The target is a bacterial protein containing a cyclophilin TM1367-like domain. Its site combines aromatic residues on strands with neighboring loops and an arginine-rich helical patch.

Target sequence: MPHPIRITVDKIEIDAQLSDTPAALALWEALPIERTVNTWGHEFYFDIGIRIENSAEASDIVEVGDIAYWPPGSALCIFFGRTPASQGQEIRAASPVTVLGTLIDTPTDKLRRVRTGTSIRIESKDIILRDSF

Starting nanobody: QVQLVESGGGLVQAGGSLRLSCAASGFTVSSADIHWYRQAPGKEREWVAAIGGGGGRTHYADSVKGRFTISRDNAKNTVYLQMNSLKPEDTAVYYCNVALDITPDDFENYWGQGTQVTVSA

In silico complex, binder last:
């Protein structure tokens, strides 16, 4: 069962889905998360403060819109284009990552303009709902 | 002109230490993420360590964690890789790397020439 989330960075709102894997559930259970991004080519990354074990299917090759976990930094990564590790048109992480989900629609032009230090918030779409009673 | 020059490689016995330097020109090392990679003969390039711009957060591949330390000297515009408890498996050409924004929408990737590290049994 996919888990719908909302990502907000520099007032850009992006819908995404986390997968049902144990790794993705670990992130889901930690939401909401608010951090500042670091950029590395066309990738955001930031420490999320949780330990997630890389899966046997971990890979350094990913696709546009992938949301992944990078163990060396305990980091969540969001890919929207080539990185310094890429060759040609591939999208490559610095070292193997575990994909946790994907963006529904990736606004690459807008994301490329976001700078290091920009706030990012990740939250459940269902939990964005009310605590207004 | 952006340039990275590695130095400090050499031949060392297992258990020994080396310090690699990556001297940068054409940009300020504290403003960007600097990475070390290595490539052994017949293998794909492998990420080793990184130091982040600004606050200088450091990250390491599992294979070197606890043995290698990346650091930065802003006054010398230089990044270092201190390699301790070296193993024959660490034998490789070591490269430093930076990606710098060239437009709001794109970046350019710069690599040094590499420095050879050879660890004998």
């Amino acid at each position: 069962m996919p888990h719908p989330i909302r990502i907000t960075v520099d007032k850009i709102e992006i819908d995404a889905q986390l997968s049902d894997t144990p790794a993705a559930l670990a992130l889901w259970e930690a939401l909401p998360i608010e951090r500042t991004v670091n950029t590395w080519g066309h990738e955001f990354y930031f420490d999320i403060g949780i330990r997630i074990e890389n899966s046997a299917e971990a890979s350094d090759i990913v696709e546009v819109g992938d949301i992944a976990y990078w163990p060396p930094g305990s980091a969540l990564c969001i890919f929207f284009g080539r990185t310094p590790a890429s060759q040609g048109q591939e999208i490559r992480a610095a070292s193997p990552v575990t994909v946790l989900g994907t963006l529904i629609d990736t606004p690459t032009d807008k994301l490329r303009r976001v700078r290091t230090g920009t706030s990012i918030r990740i939250e459940s779409k269902d939990i964005i709902l009310r605590d207004s009673f | 002109q952006v340039q990275l020059v590695e130095s400090g490689g050499g031949l060392v016995q297992a258990g020994g230490s080396l310090r690699l330097s990556c001297a940068a020109s054409g940009f300020t090392v504290s403003s960007a993420d600097i990475h070390w990679y290595r490539q052994a003969p017949g293998k794909e390039r492998e990420w080793v360590a990184a130091i982040g711009g600004g606050g200088g957060r450091t990250h390491y591949a599992d294979s070197v964690k606890g043995r290698f330390t990346i650091s930065r000297d802003n006054a010398k515009n230089t990044v270092y890789l201190q390699m301790n408890s070296l193993k024959p498996e660490d034998t490789a050409v070591y490269y430093c790397n930076v990606a710098l924004d060239i437009t709001p929408d794109d970046f350019e990737n710069y690599w040094g020439q590499g420095t050879q590290v050879t660890v004998s049994a």

All structures and outcomes are inferred from computational predictions rather than measured. Each candidate is built on the best design so far, the template. Numbering is sequential along each chain; mutated residues belong to the binder and their contact partners to the target.

## Candidate 1

R57N+P104D+D105T alters a CDR2 hydrogen bond to N38, a peripheral CDR3 proline and a CDR3 salt bridge to R113. Next to the template, the variant is predicted to bind about equally well and is not retained. N57 loses contact, while D104 takes over the R113 bridge, possibly compensating for T105.

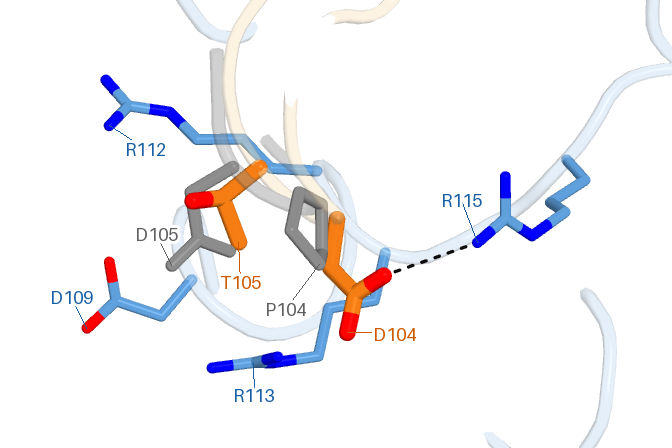
D105T and P104D near target R112 and R113, with old side chains gray, new ones orange and target residues blue. Throughout, dashed lines are the polar contacts of just the one model drawn; the text counts only contacts that most of the models share.

## Candidate 2

D105E+D106N+N109V changes CDR3 residues that pair with R113, R82 and the P84 backbone, respectively. Set against the template, its computed binding is superior, and it becomes the template. The R82 bridge and P84 hydrogen bond disappear, but E105 keeps its bridge and lies against R112 and R113, suggesting a benefit from its extra reach.

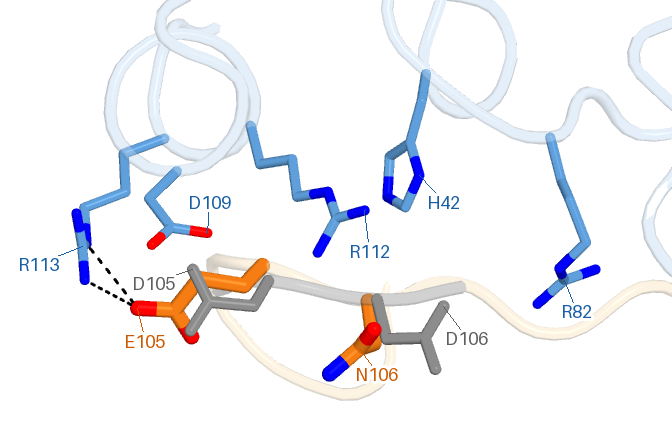
D105E and D106N with target H42, R82, R112 and R113.

## Candidate 3

R57I+N97F+F107M replaces two marginal contacts and the CDR3 ring nestled among G41, H42, R82, T83 and P84. The predicted effect is strongly unfavorable. F97 reaches P84, but M107 loses H42 and R82, so a flexible chain may fill this space poorly.

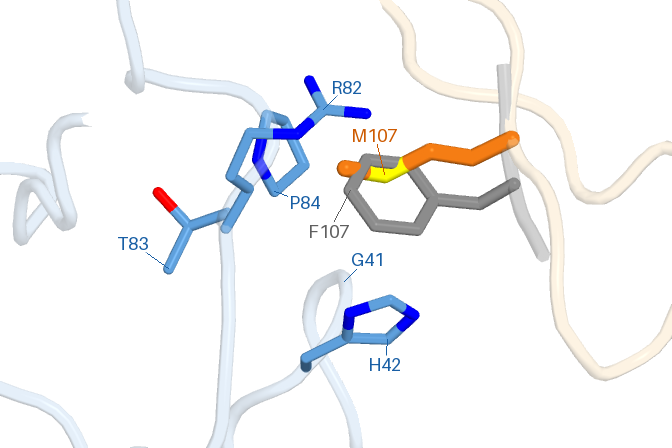
F107M among target G41, H42, R82, T83 and P84.

## Candidate 4

D33Y+H35V+E105A changes the CDR1 hydrogen-bond partners of Y45 and W40 and the residue bridging R113. In the model, this variant binds much worse. Y33 and V35 still touch the aromatic patch, but all three polar side-chain interactions vanish, and any of these losses could contribute.

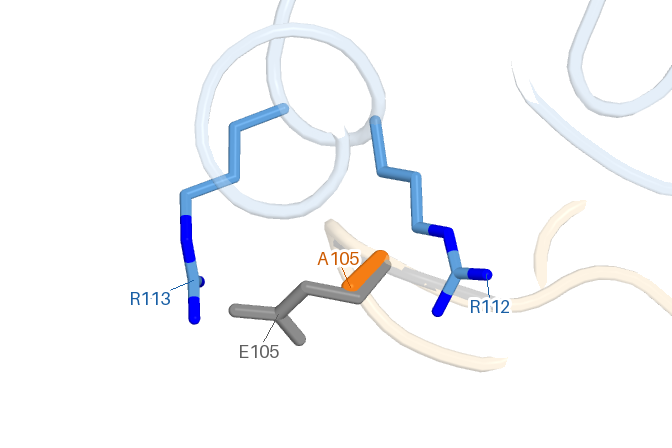
E105A beside target R112 and R113.

## Candidate 5

E105Y+F107M+V109N alters the R113 bridge, the ring between the target loops and a P84 contact. It is expected to weaken binding greatly. Y105 and N109 form hydrogen bonds, but M107 retains only T83 and P84, again implicating the missing phenylalanine without isolating it.

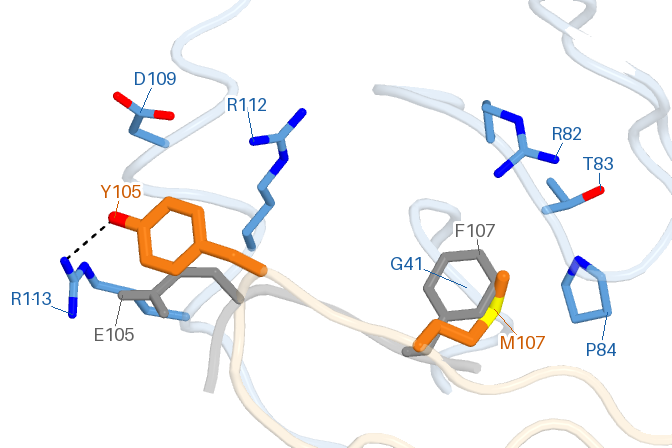
F107M and E105Y with target T83, P84, R112 and R113.

## Candidate 6

G52V+D101Y+N106E changes CDR2 and CDR3 positions that make little or no contact. Relative to the template, the variant is predicted to bind better and is carried forward. Y101 rests on G41 and hydrogen-bonds to T39 and the W40 and G41 backbone. This plausibly explains the gain, since V52 and E106 scarcely engage.

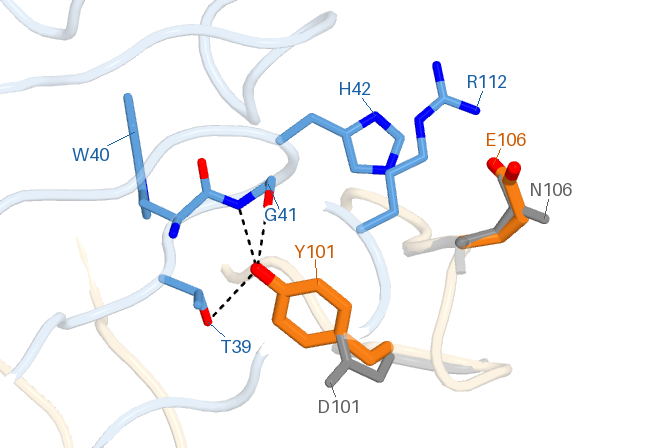
D101Y and N106E with target T39, W40, G41 and H42.

## Candidate 7

R57N+A99G+P104D replaces an arginine now paired with D47, an alanine against P84 and a proline grazing the arginine patch. Its modelled binding proves superior, making it the template. N57 disengages, D104 bridges to R115, and binder N97 hydrogen-bonds to the P84 backbone. The added acid suits this positive patch, and glycine may let the loop settle closer.

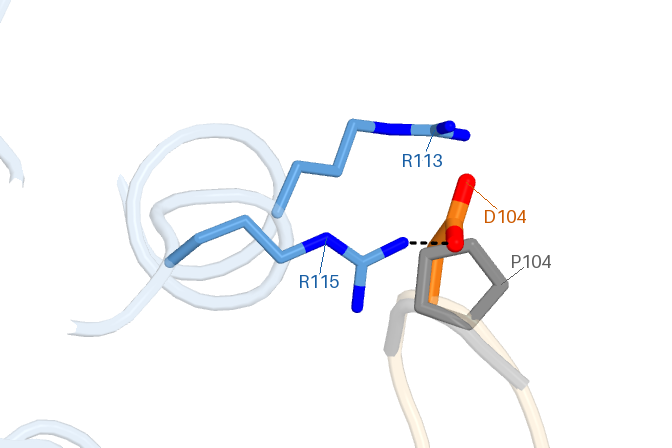
P104D beside target R113 and R115.

## Candidate 8

G99S+D104F+E106D alters the glycine near P84 and the acids now paired with R115 and R112. The computed effect is unfavorable. S99 meets P84 and F104 lies against R113 and R115, which apparently cannot offset losing both bridges and the hydrogen bond from binder N97.

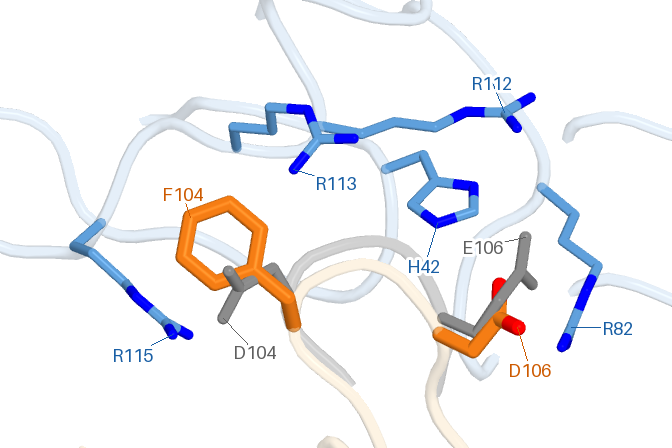
D104F and E106D with target R112, R113 and R115.

## Candidate 9

G55S+E106D+V109A changes a noncontacting CDR2 glycine, the R112 bridge and a P84 contact. Predicted binding is about the same, so the template stands. A109 still touches P84 and D106 switches to R82, perhaps trading one salt bridge for a comparable one.

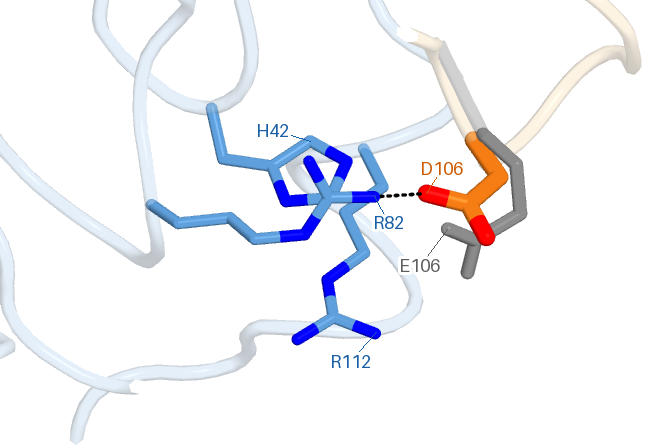
E106D with target H42, R82 and R112.

## Candidate 10

D33V+D104W+V109W replaces the partners of W40 and Y45, of R115, and of P84. It is expected to weaken binding sharply. Both tryptophans find contacts, but the Y45 hydrogen bond and the R112 and R115 bridges are lost. Added bulk seems a poor substitute for these polar interactions.

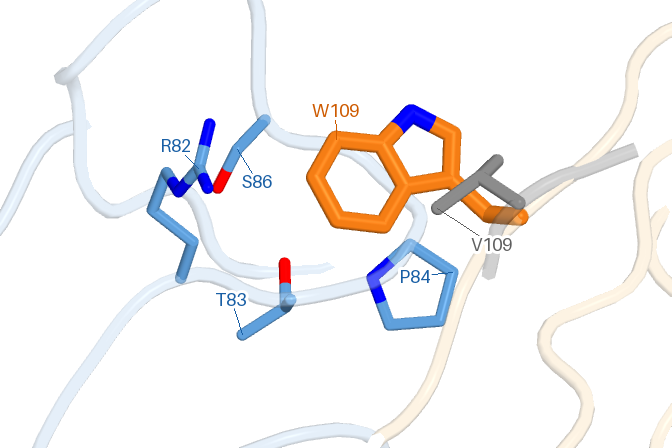
V109W beside target R82, T83, P84 and S86.

## Candidate 11

G99N+Y101W+V109M changes two neighbors of P84 and the tyrosine bonded to T39, W40 and G41. Compared with the template, predicted binding is far worse. W101 shifts to H42 and R115, binder D104 and N97 lose their polar links, and binder E105 approaches the like-charged target D109. The larger side chains may displace CDR3.

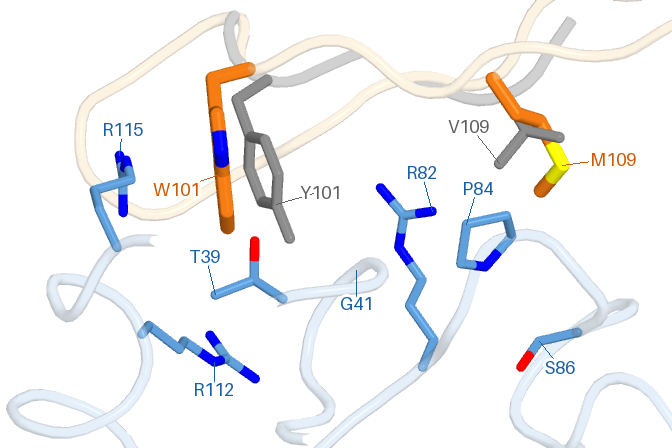
Y101W and V109M with target T39, G41, P84 and R115.

## Candidate 12

V98A+E105L+V109A trims two valines near P84 and replaces the glutamate bridging R113. Computed binding is essentially indistinguishable, and the template stays. L105 keeps the backbone hydrogen bond to H42 and touches target D109 and R113, suggesting that packing can replace charge here.

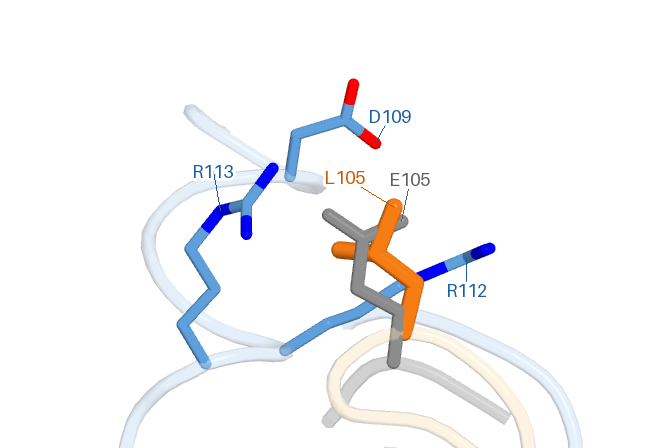
E105L beside target D109, R112 and R113.

## Candidate 13

N97S+G99N+D104A alters the hydrogen bond to P84, the nearby glycine and the R115 bridge. The modelled effect is unfavorable. N99 contacts P84, but both polar links disappear and binder W47, H59 and F107 each lose an interaction, consistent with a wider loosening.

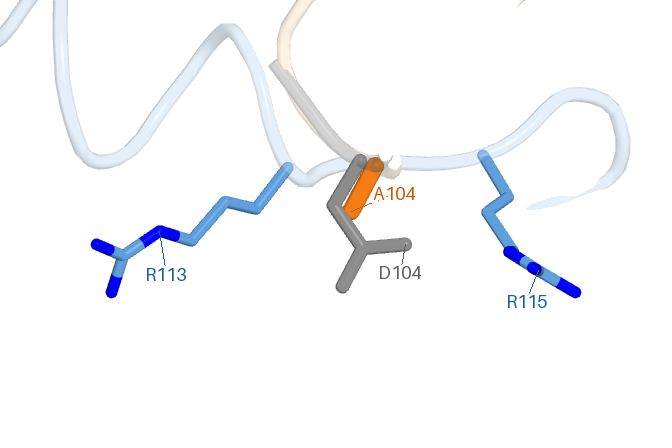
D104A near target R113 and R115.

## Candidate 14

G55S+E105D+V109A changes the free glycine and shortens the partners of R113 and P84. In the model, binding is about the same, and the template is kept. D105 preserves the R113 bridge and the backbone bond to H42, so the shorter acid appears sufficient in this setting.

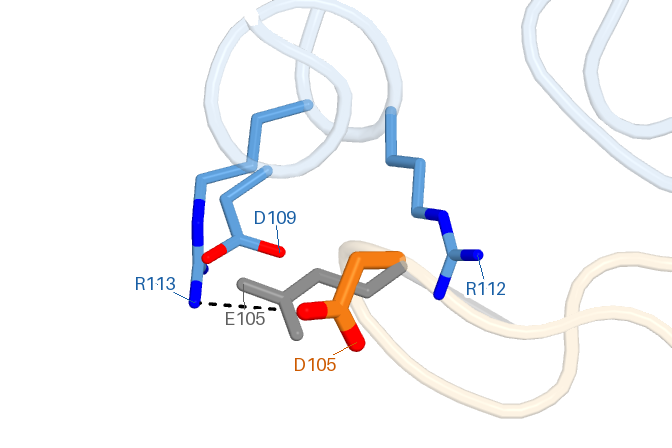
E105D with target D109, R112 and R113.

## Candidate 15

I34M+G55S+V109A alters noncontacting CDR1 and CDR2 residues and the valine against P84. It is expected to leave binding roughly as is and is not adopted. M34 and S55 remain unengaged, and alanine seems large enough to maintain the P84 contact.

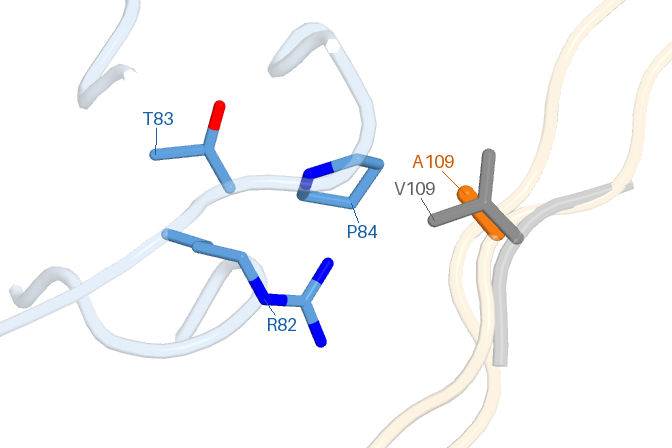
V109A beside target R82, T83 and P84.

## Candidate 16

D33E+V98A+Y101M changes the acid bonded to Y45, a valine grazing P84 and the tyrosine bonded to T39, W40 and G41. The variant is predicted to bind about as well as the template, which stays. E33 keeps its hydrogen bond and adds packing against Y45, whereas M101 forfeits the tyrosine's network. The contacts do not readily explain this tolerance.

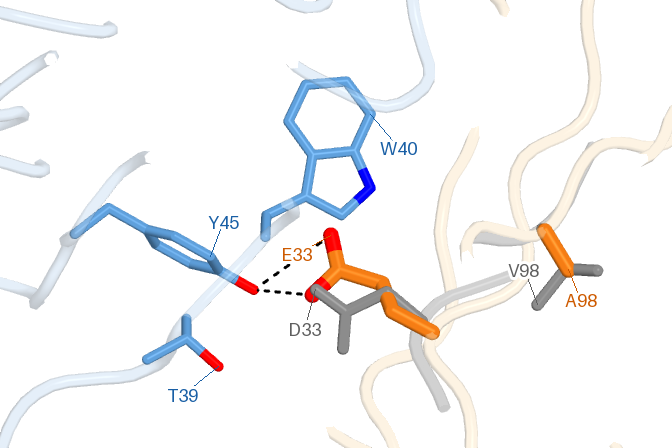
D33E and V98A with target T39, W40 and Y45.

## Final design and target preferences

The best design is candidate 7, which carries G52V+R57N+A99G+D101Y+P104D+D105E+D106E+N109V and is predicted to bind far better than the starting nanobody.

Final sequence: QVQLVESGGGLVQAGGSLRLSCAASGFTVSSADIHWYRQAPGKEREWVAAIVGGGGNTHYADSVKGRFTISRDNAKNTVYLQMNSLKPEDTAVYYCNVGLYITDEEFEVYWGQGTQVTVSA

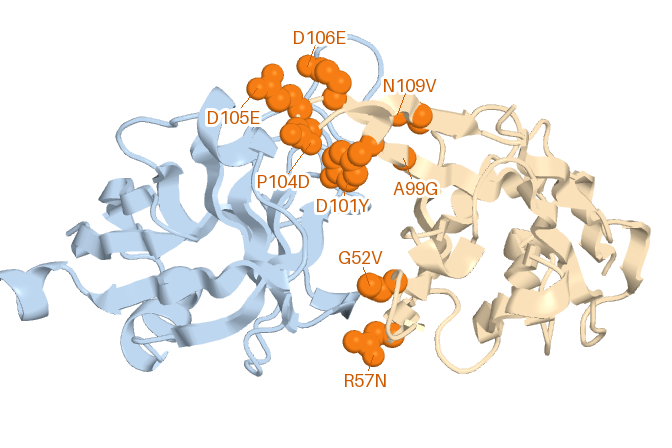
The final complex, with the target pale blue, the binder pale orange and side chains that differ from the start as orange spheres.

The predictions favor a binder with phenylalanine at 107 between the target loops, and with histidine at 35 and an acid at 33 to hydrogen-bond to target W40 and Y45. Binder W47 and H59, never varied, cover target W70 and P72. Facing the arginine patch, acids at 104 to 106 are favored, although 105 also accepts leucine. Near target P84, the preferred arrangement is asparagine at 97, glycine at 99 and valine or alanine at 109. Tyrosine at 101 adds hydrogen bonds but appears replaceable.

The predictions disfavor combinations containing methionine at 107, valine or tyrosine at 33, valine at 35, tryptophan at 101, larger residues at 99, bulky ones at 109, or loss of the acid at 104. Because every candidate combines mutations, each single-position preference remains an inference.